# Antibody mutations at the surface of Tai4

The target is Tai4, a type VI secretion system amidase immunity protein from Brucellaceae.

Target sequence: MSRFMLTAVVPALFLSITPASADALDTSFKLALYPYAVLKRAAVTCDKPISEYIDYKTRVMEILGKIPDANLRAADRDLEEHYESEARYDLECTDVLLDLYQQTKSSNAERSLKSLNDAVNRKLRE

Starting antibody Fv, each chain numbered sequentially: VH: QVQLQESGPGLVEPSGTLSLTCAVSGGYITGDSYYTWVRQTPGTGLEWIGEIFYYGIANYNPSLKSRVTISVDKSKNQFSLKLSSVIAADTAAYYCARFSSSPNGRDYWGQGTLVTVSS VL: DIQMTQSPSSLSASVGDRVSITCRASQNINKRLNWYQQKPGKAPKLLINAASKRQSGVPSRVSGSGSGTDFTLTISSLQSEDFATYYCQQDLGTVATFGQGTKVEIK

Structure prediction before any mutation:
Amino acid sequence: MSRFMLTAVVPALFLSITPASADALDTSFKLALYPYAVLKRAAVTCDKPISEYIDYKTRVMEILGKIPDANLRAADRDLEEHYESEARYDLECTDVLLDLYQQTKSSNAERSLKSLNDAVNRKLRE
Amino acid sequence: QVQLQESGPGLVEPSGTLSLTCAVSGGYITGDSYYTWVRQTPGTGLEWIGEIFYYGIANYNPSLKSRVTISVDKSKNQFSLKLSSVIAADTAAYYCARFSSSPNGRDYWGQGTLVTVSS
Amino acid sequence: DIQMTQSPSSLSASVGDRVSITCRASQNINKRLNWYQQKPGKAPKLLINAASKRQSGVPSRVSGSGSGTDFTLTISSLQSEDFATYYCQQDLGTVATFGQGTKVEIK
């Protein structure tokens, strides 16, 4: 039975963070999973540059690393598991994937990174 | 293909600094993996010391955090362990390891190196 | 820290025996539990990740089960190459804690 079909991915990144203060941060991190999966799928199936998903992951992790004692291994795992769940049933370089890739490069990746950075900075001020 | 090799002094004086390097060959230090130090004694078994990511941020075992530093040198394709103010209880076999960020990837380990705190 | 308690500390068994090793976490770790095998003079080797997923090259007689706080490694028909020390490890928390190990010895 596939985890993708039955439940939303439950993030382990923030087990040490209280639920009330974690809602905005958890939401922004969950949204940040999608550009990663698109960039990595495009690299793997459409021969797009590997550096694009590596650089995106690096920026996500640098933002999260501002939080003292952040569980970066959990974040790294969540990014990769989300990619794997998206890639499990779609091994083809389709026009839909290429369109998502272009949207991700032109806007969605930067928007997600800004949202995540804003949520982290808000957390640090608390 | 990927191989890890620990190196460094096998004997360290009490209150000194244990310093080890893990050289990575057959592959590069990249954002697709993370890098770990583990130690082992006959009495305590395996103990996780800490980990470091490609971008230079490390996590440490709280019991060692005040004395431990892990660092990465991408240009030399190496990562390192320093443990300061050593005591006899720090005598152990020290292993470096590489773990894949992918849930399906493999672990790679060095052969281990014995470090003795001389007293 | 999440503490991992293994049982037994050691066991003696013969080729062909079924053996089970248990590991208990001090809190719910979902399926974030790994099993390692270590032979004398060698580094640990990952056998099972995520409680039940066998690594490539691990024979089907070696299996893992469990979720939450209680986990089991089972070797259904022990072979000569299975005599080793086995460790569980949780990787949910920021500290990846090992159990104390279980030595499987020839009877």
């Amino acid at each position: 039975m596939s985890r993708f079909m039955l439940t939303a991915v439950v993030p382990a990144l923030f087990l040490s963070i209280t639920p009330a203060s974690a809602d905005a941060l958890d939401t922004s991190f969950k949204l940040a999973l999608y550009p990663y999966a698109v960039l990595k799928r495009a690299a793997v199936t459409c021969d797009k540059p590997i550096s694009e998903y590596i650089d995106y992951k690096t920026r996500v992790m640098e933002i999260l690393g501002k939080i003292p004692d952040a569980n970066l291994r959990a974040a790294d795992r969540d990014l990769e598991e989300h990619y794997e769940s998206e890639a499990r049933y779609d091994l083809e370089c389709t026009d839909v994937l290429l369109d998502l890739y272009q949207q991700t490069k032109s806007s969605n990746a930067e928007r997600s990174l800004k949202s995540l950075n804003d949520a982290v900075n808000r957390k640090l001020r608390e | 293909q990927v191989q890890l090799q620990e190196s460094g002094p096998g004997l360290v004086e009490p209150s000194g600094t244990l310093s080890l390097t893990c050289a990575v060959s057959g592959g590069y230090i990249t954002g697709d993996s993370y890098y770990t130090w583990v130690r082992q004694t006959p009495g305590t078994g395996l103990e996780w010391i800490g980990e470091i990511f490609y971008y230079g941020i490390a996590n440490y075992n709280p019991s060692l955090k005040s004395r431990v530093t892990i660092s990465v040198d991408k240009s030399k394709n190496q990562f390192s362990l320093k443990l300061s103010s050593v005591i006899a209880a720090d005598t152990a076999a020290y292993y470096c390891a590489r773990f894949s960020s992918s849930p399906n990837g493999r672990d790679y380990w060095g052969q281990g190196t014995l470090v003795t705190v001389s007293s | 820290d999440i503490q991992m308690t293994q049982s037994p500390s050691s066991l003696s068994a013969s080729v062909g025996d079924r053996v089970s090793i248990t590991c208990r976490a001090s809190q719910n770790i979902n399926k974030r539990l790994n099993w390692y095998q270590q032979k004398p003079g060698k580094a640990p080797k990952l056998l099972i990740n995520a409680a039940s997923k066998r690594q490539s090259g691990v024979p089907s007689r070696v299996s893992g089960s469990g979720s939450g706080t209680d986990f089991t490694l089972t070797i259904s028909s022990l072979q000569s190459e299975d005599f080793a020390t086995y460790y569980c490890q949780q990787d949910l928390g920021t500290v990846a804690t090992f159990g104390q190990g279980t030595k499987v010895e020839i009877k």

All structures and outcomes here are computed predictions, not measurements.

## Mutant 1

Problem: Heavy-chain Pro103, in CDR-H3, rests on target Glu84; light-chain Ala96, in CDR-L3, grazes target Arg73. Say whether Pro103 to Glu with Ala96 to Asp raises predicted binding.

Solution: It doesn't; it lowers it sharply. Asp96 forms a salt bridge with Arg73, but Glu103 finds no steady partner, perhaps repelled by nearby target glutamates. The starting antibody remains the working design.

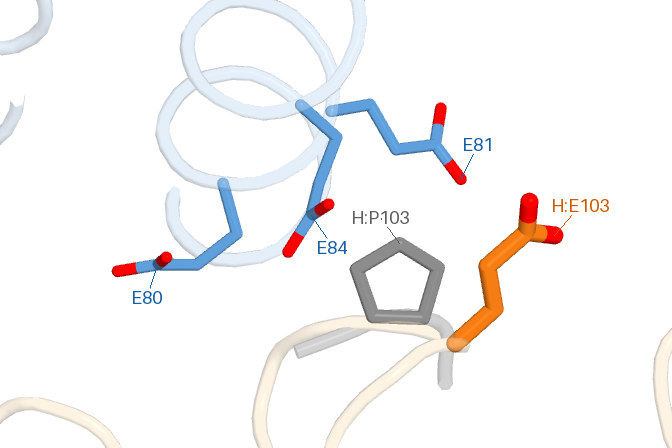
Heavy-chain Pro103 to Glu near target Glu80, Glu81 and Glu84, with the old side chain gray, the new orange and target residues blue. Here and below, any dashes link polar atoms that lie close in one sampled model; the text goes by what most predictions agree on, which may be fewer bonds.

## Mutant 2

Problem: Heavy-chain Tyr34, in CDR-H1, leans against target Arg73. Please excuse the basic question, but what does Tyr34 to Gly do to predicted affinity?

Solution: Reduces it greatly. Glycine makes no lasting contact, and removing the ring probably leaves a gap beside the arginine. Tyr34 stays.

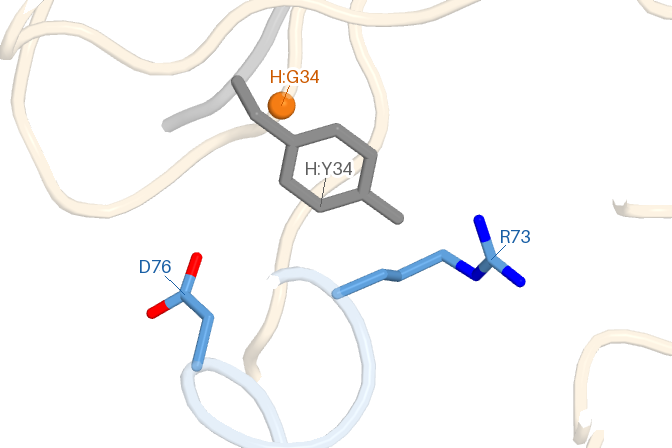
Heavy-chain Tyr34 to Gly near target Arg73 and Asp76.

## Mutant 3

Problem: Heavy-chain Phe53, in CDR-H2, touches target Met61, Leu72, Arg73 and Asp76. Heavy-chain Ser101, in CDR-H3, hydrogen-bonds to Asp76 and touches target Glu80. Good or bad for predicted binding: Phe53 to Trp with Ser101 to Tyr?

Solution: Bad. Trp53 loses Met61, while Tyr101 gives up Asp76 for target Arg77, Glu80 and Glu81. Several polar bonds elsewhere disappear, suggesting that the extra bulk disturbs the fit. Neither mutation is kept.

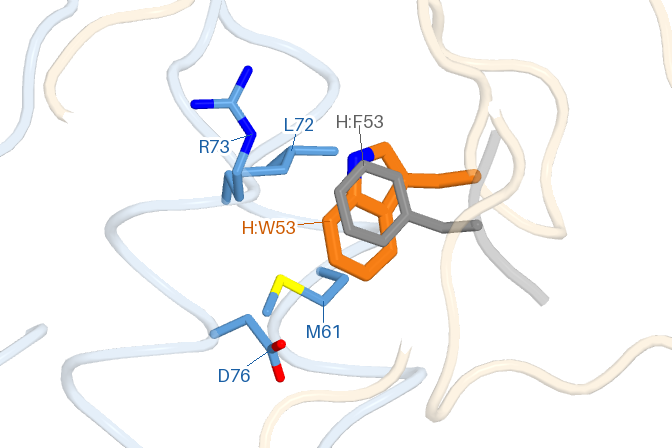
Heavy-chain Phe53 to Trp near target Met61, Leu72, Arg73 and Asp76.

## Mutant 4

Problem: Heavy-chain Asn104, in CDR-H3, brushes target Glu84. Light-chain Arg32, in CDR-L1, lies against target Arg77 despite their like charges and salt-bridges target Glu81. Weaker or stronger in prediction: the binder with Asn104 to Gln and Arg32 to Ile?

Solution: Much weaker. Gln104 has no steady contact, and Ile32 still touches Arg77 but cannot pair with Glu81. Either change could contribute, and both are dropped.

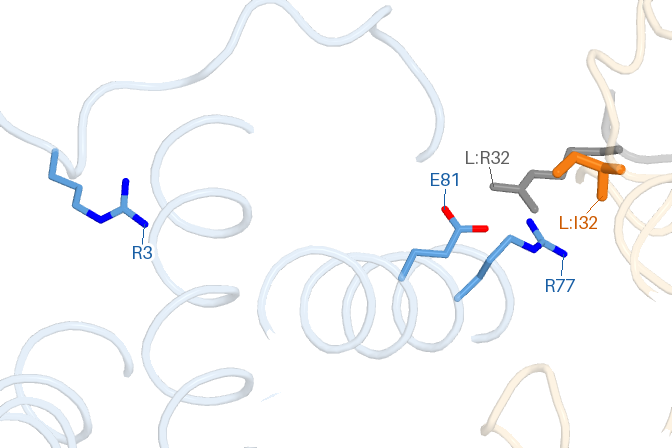
Light-chain Arg32 to Ile near target Arg77 and Glu81.

## Mutant 5

Problem: Heavy-chain Asp32, in CDR-H1, touches target Tyr53 near the like-charged target Glu80. Light-chain Leu92, in CDR-L3, hydrogen-bonds through its backbone to target Asn71. Explain whether the Asp32 to Glu, Leu92 to Tyr variant gains or loses predicted affinity.

Solution: Neither; it is about the same. Glu32 adds a salt bridge to target Lys40 and a hydrogen bond to Tyr53, and Tyr92 keeps the backbone bond. Light-chain Arg32 loses target Glu81, so gains and losses may cancel. The working design stands.

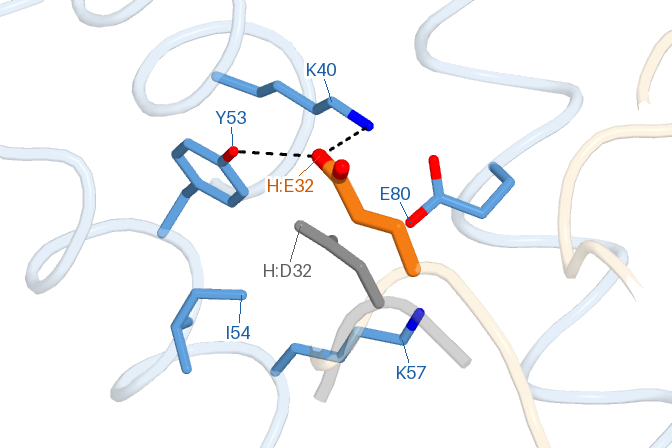
Heavy-chain Asp32 to Glu near target Lys40, Tyr53 and Glu80.

## Mutant 6

Problem: Heavy-chain Asp32 touches target Tyr53, and light-chain Arg32 contacts target Arg77 and Glu81. Say whether Asp32 to Ser with Arg32 to Lys raises predicted binding.

Solution: It doesn't; it lowers it substantially. Ser32 only skims the target, and Lys32 holds no steady contact, hinting that positive charge alone cannot replace arginine's broad tip. Both are discarded.

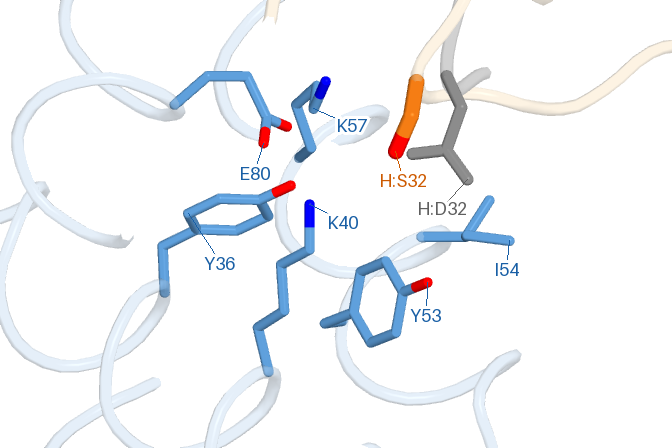
Heavy-chain Asp32 to Ser near target Lys40, Tyr53, Lys57 and Glu80.

## Mutant 7

Problem: Heavy-chain Gly31, in CDR-H1, hydrogen-bonds through its backbone to target Lys57; light-chain Arg32 contacts target Arg77 and Glu81. What do Gly31 to Asn and Arg32 to Asn do to predicted affinity?

Solution: Reduce it. Asn31 keeps its bond and adds others to target Ile54's backbone and Thr58, but Asn32 hardly reaches Arg77 and misses Glu81. The light-chain loss may outweigh the heavy-chain gain. Neither is kept.

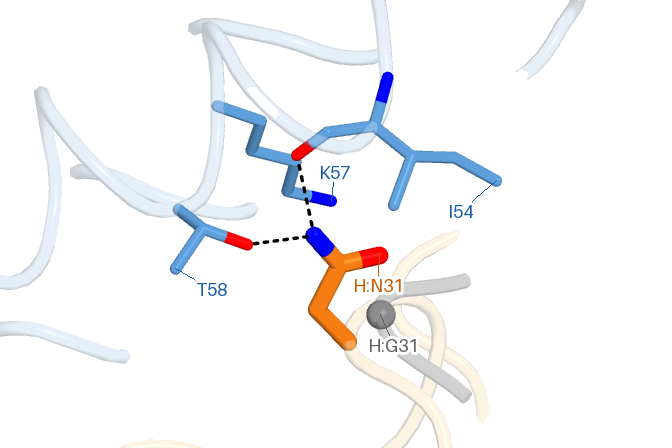
Heavy-chain Gly31 to Asn near target Ile54, Lys57 and Thr58.

## Mutant 8

Problem: Heavy-chain Asp32 sits against target Tyr53, near target Glu80. Good or bad for predicted binding: Asp32 to Glu alone?

Solution: Neither good nor bad. The longer side chain again bonds to target Lys40 and Tyr53, perhaps only repaying the cost of shedding water and losing flexibility. Asp32 stays.

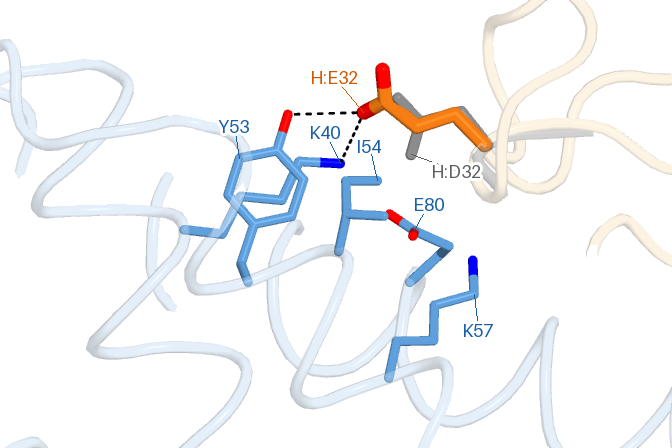
Heavy-chain Asp32 to Glu near target Lys40, Tyr53 and Glu80.

## Mutant 9

Problem: Light-chain Arg32 lies along target Arg77 and pairs with target Glu81. Weaker or stronger in prediction: the binder with Arg32 to Tyr?

Solution: Far weaker. Tyrosine touches Arg77, but the salt bridge goes, as does heavy-chain packing around target Arg73 and Asp76. Mutant 5 lost that bridge without an overall penalty, so arginine probably also helps seat the antibody. It stays.

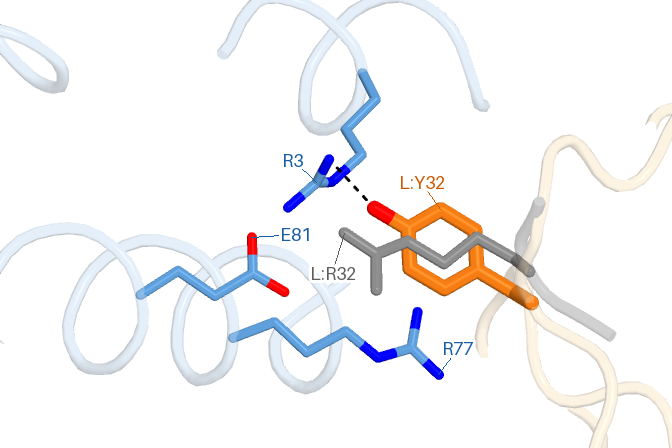
Light-chain Arg32 to Tyr near target Arg77 and Glu81.

## Mutant 10

Problem: Heavy-chain Asn59, in CDR-H2, grazes target Ala70, Leu72 and Arg73. Light-chain Gly93, in CDR-L3, makes a backbone hydrogen bond to Arg73. Explain whether the Asn59 to Tyr, Gly93 to Lys variant gains or loses predicted affinity.

Solution: It loses a great deal. Tyr59 meets Leu72 and Lys93 keeps the backbone bond, but heavy-chain Lys65 loses its salt bridge to target Asp69. Crowding, or positive charge near Arg73, may be responsible. Both are dropped.

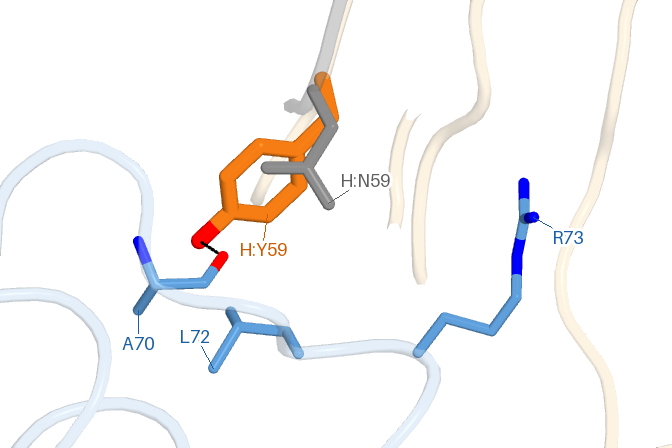
Heavy-chain Asn59 to Tyr near target Ala70, Leu72 and Arg73.

## Mutant 11

Problem: Heavy-chain Tyr55, in CDR-H2, rests against target Thr58 and Met61. Say whether Tyr55 to Phe raises predicted binding.

Solution: It does. The ring keeps the same partners, so the contacts don't explain the gain; this largely nonpolar patch may prefer having no hydroxyl to bury. This mutant becomes the working design.

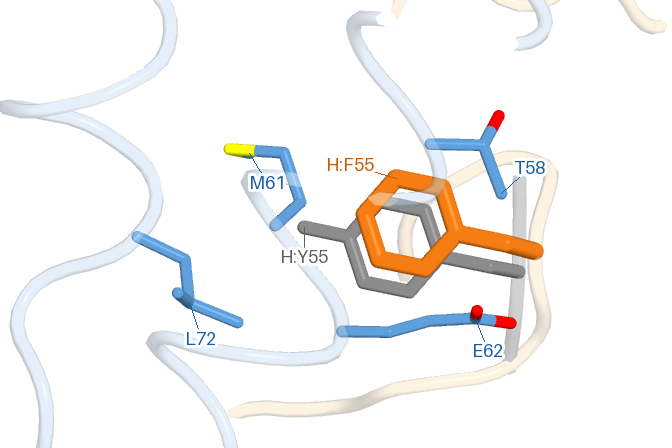
Heavy-chain Tyr55 to Phe near target Thr58 and Met61.

## Mutant 12

Problem: Heavy-chain Gly31 bonds through its backbone to target Lys57, and heavy-chain Asn59 brushes target Ala70 and Leu72. What do Gly31 to Ser and Asn59 to Gln do to predicted affinity?

Solution: Raise it. Ser31 retains the bond and touches target Ile54, while Gln59 nestles against Leu72 and hydrogen-bonds to its backbone. These modest extensions probably fill spare room, though neither can be credited alone. Both join the working design.

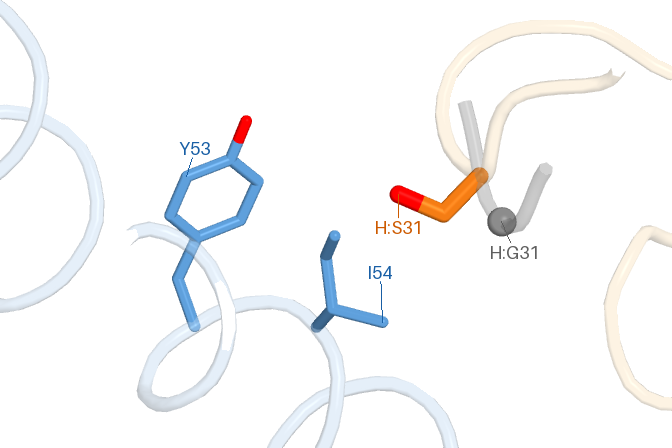
Heavy-chain Gly31 to Ser near target Tyr53 and Ile54.

## Mutant 13

Problem: Heavy-chain Ser31 contacts target Ile54 and Lys57; heavy-chain Ser101 contacts target Asp76 and Glu80. Good or bad for predicted binding: Ser31 to Trp with Ser101 to Lys?

Solution: Very bad. Trp31 keeps Ile54 but loses the Lys57 bond. Lys101 salt-bridges Asp76 yet approaches the like-charged Lys57. Bulk and repulsion may both contribute, and the serines stay.

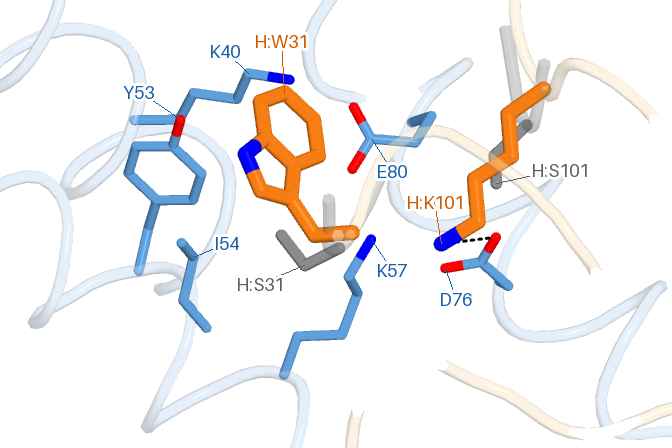
Heavy-chain Ser31 to Trp and Ser101 to Lys near target Ile54, Lys57, Asp76 and Glu80.

## Mutant 14

Problem: Heavy-chain Phe53 touches target Met61, Leu72, Arg73 and Asp76. Weaker or stronger in prediction: the binder with Phe53 to Arg?

Solution: Weaker. Arginine gains a salt bridge to Asp76 but abandons the other partners, whose nonpolar surfaces apparently matter more. Phe53 stays.

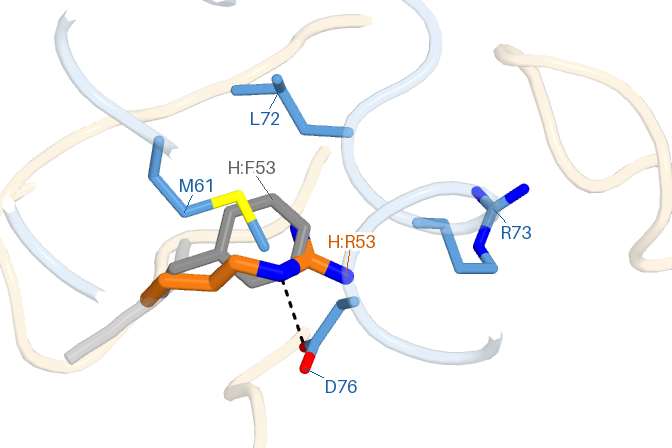
Heavy-chain Phe53 to Arg near target Met61, Leu72, Arg73 and Asp76.

## Mutant 15

Problem: Heavy-chain Glu51, in CDR-H2, lies against target Arg73 and salt-bridges it. Explain whether the Glu51 to Lys variant gains or loses predicted affinity.

Solution: It loses heavily. Lysine still touches Arg73, but the charge reversal probably turns attraction into repulsion. Glu51 stays.

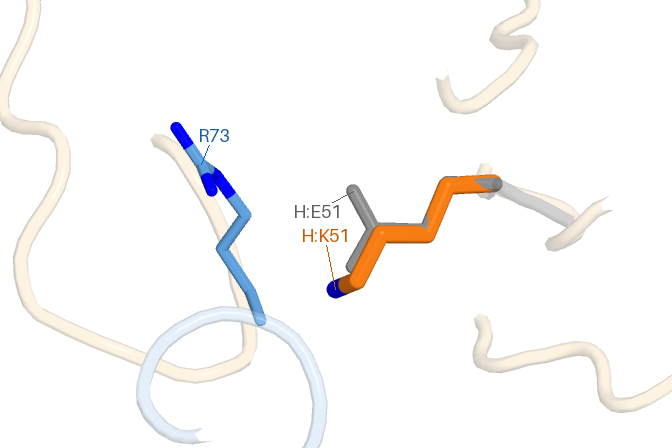
Heavy-chain Glu51 to Lys near target Arg73.

## What Tai4 wants from a binder

The best design is mutant 12, carrying heavy-chain Gly31 to Ser, Tyr55 to Phe and Asn59 to Gln, and it is predicted to bind far better than the start.

Final sequence: VH: QVQLQESGPGLVEPSGTLSLTCAVSGGYITSDSYYTWVRQTPGTGLEWIGEIFYFGIAQYNPSLKSRVTISVDKSKNQFSLKLSSVIAADTAAYYCARFSSSPNGRDYWGQGTLVTVSS VL: DIQMTQSPSSLSASVGDRVSITCRASQNINKRLNWYQQKPGKAPKLLINAASKRQSGVPSRVSGSGSGTDFTLTISSLQSEDFATYYCQQDLGTVATFGQGTKVEIK

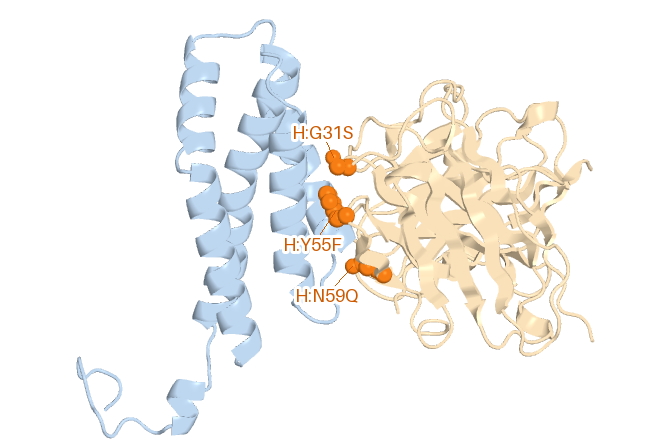
The final complex, with the target pale blue, the binder pale orange and changed side chains as orange spheres.

The predictions favor surrounding target Arg73 with an acid at heavy-chain 51, a ring at heavy-chain 34 and backbone hydrogen bonds from CDR-L3. Phenylalanines at heavy-chain 53 and 55 suit the patch around target Met61, and arginine at light-chain 32 suits target Arg77 and Glu81.

Heavy-chain Ser31 and Gln59 are favored as a pair, Ser101 supplies a hydrogen bond to target Asp76, and heavy-chain 32 accepts either acid. The predictions disfavor replacing light-chain Arg32, stripping the heavy-chain Tyr34 ring, reversing the charge facing Arg73, and the tested combinations that enlarge heavy-chain 101. A new salt bridge alone is no assurance of a predicted gain.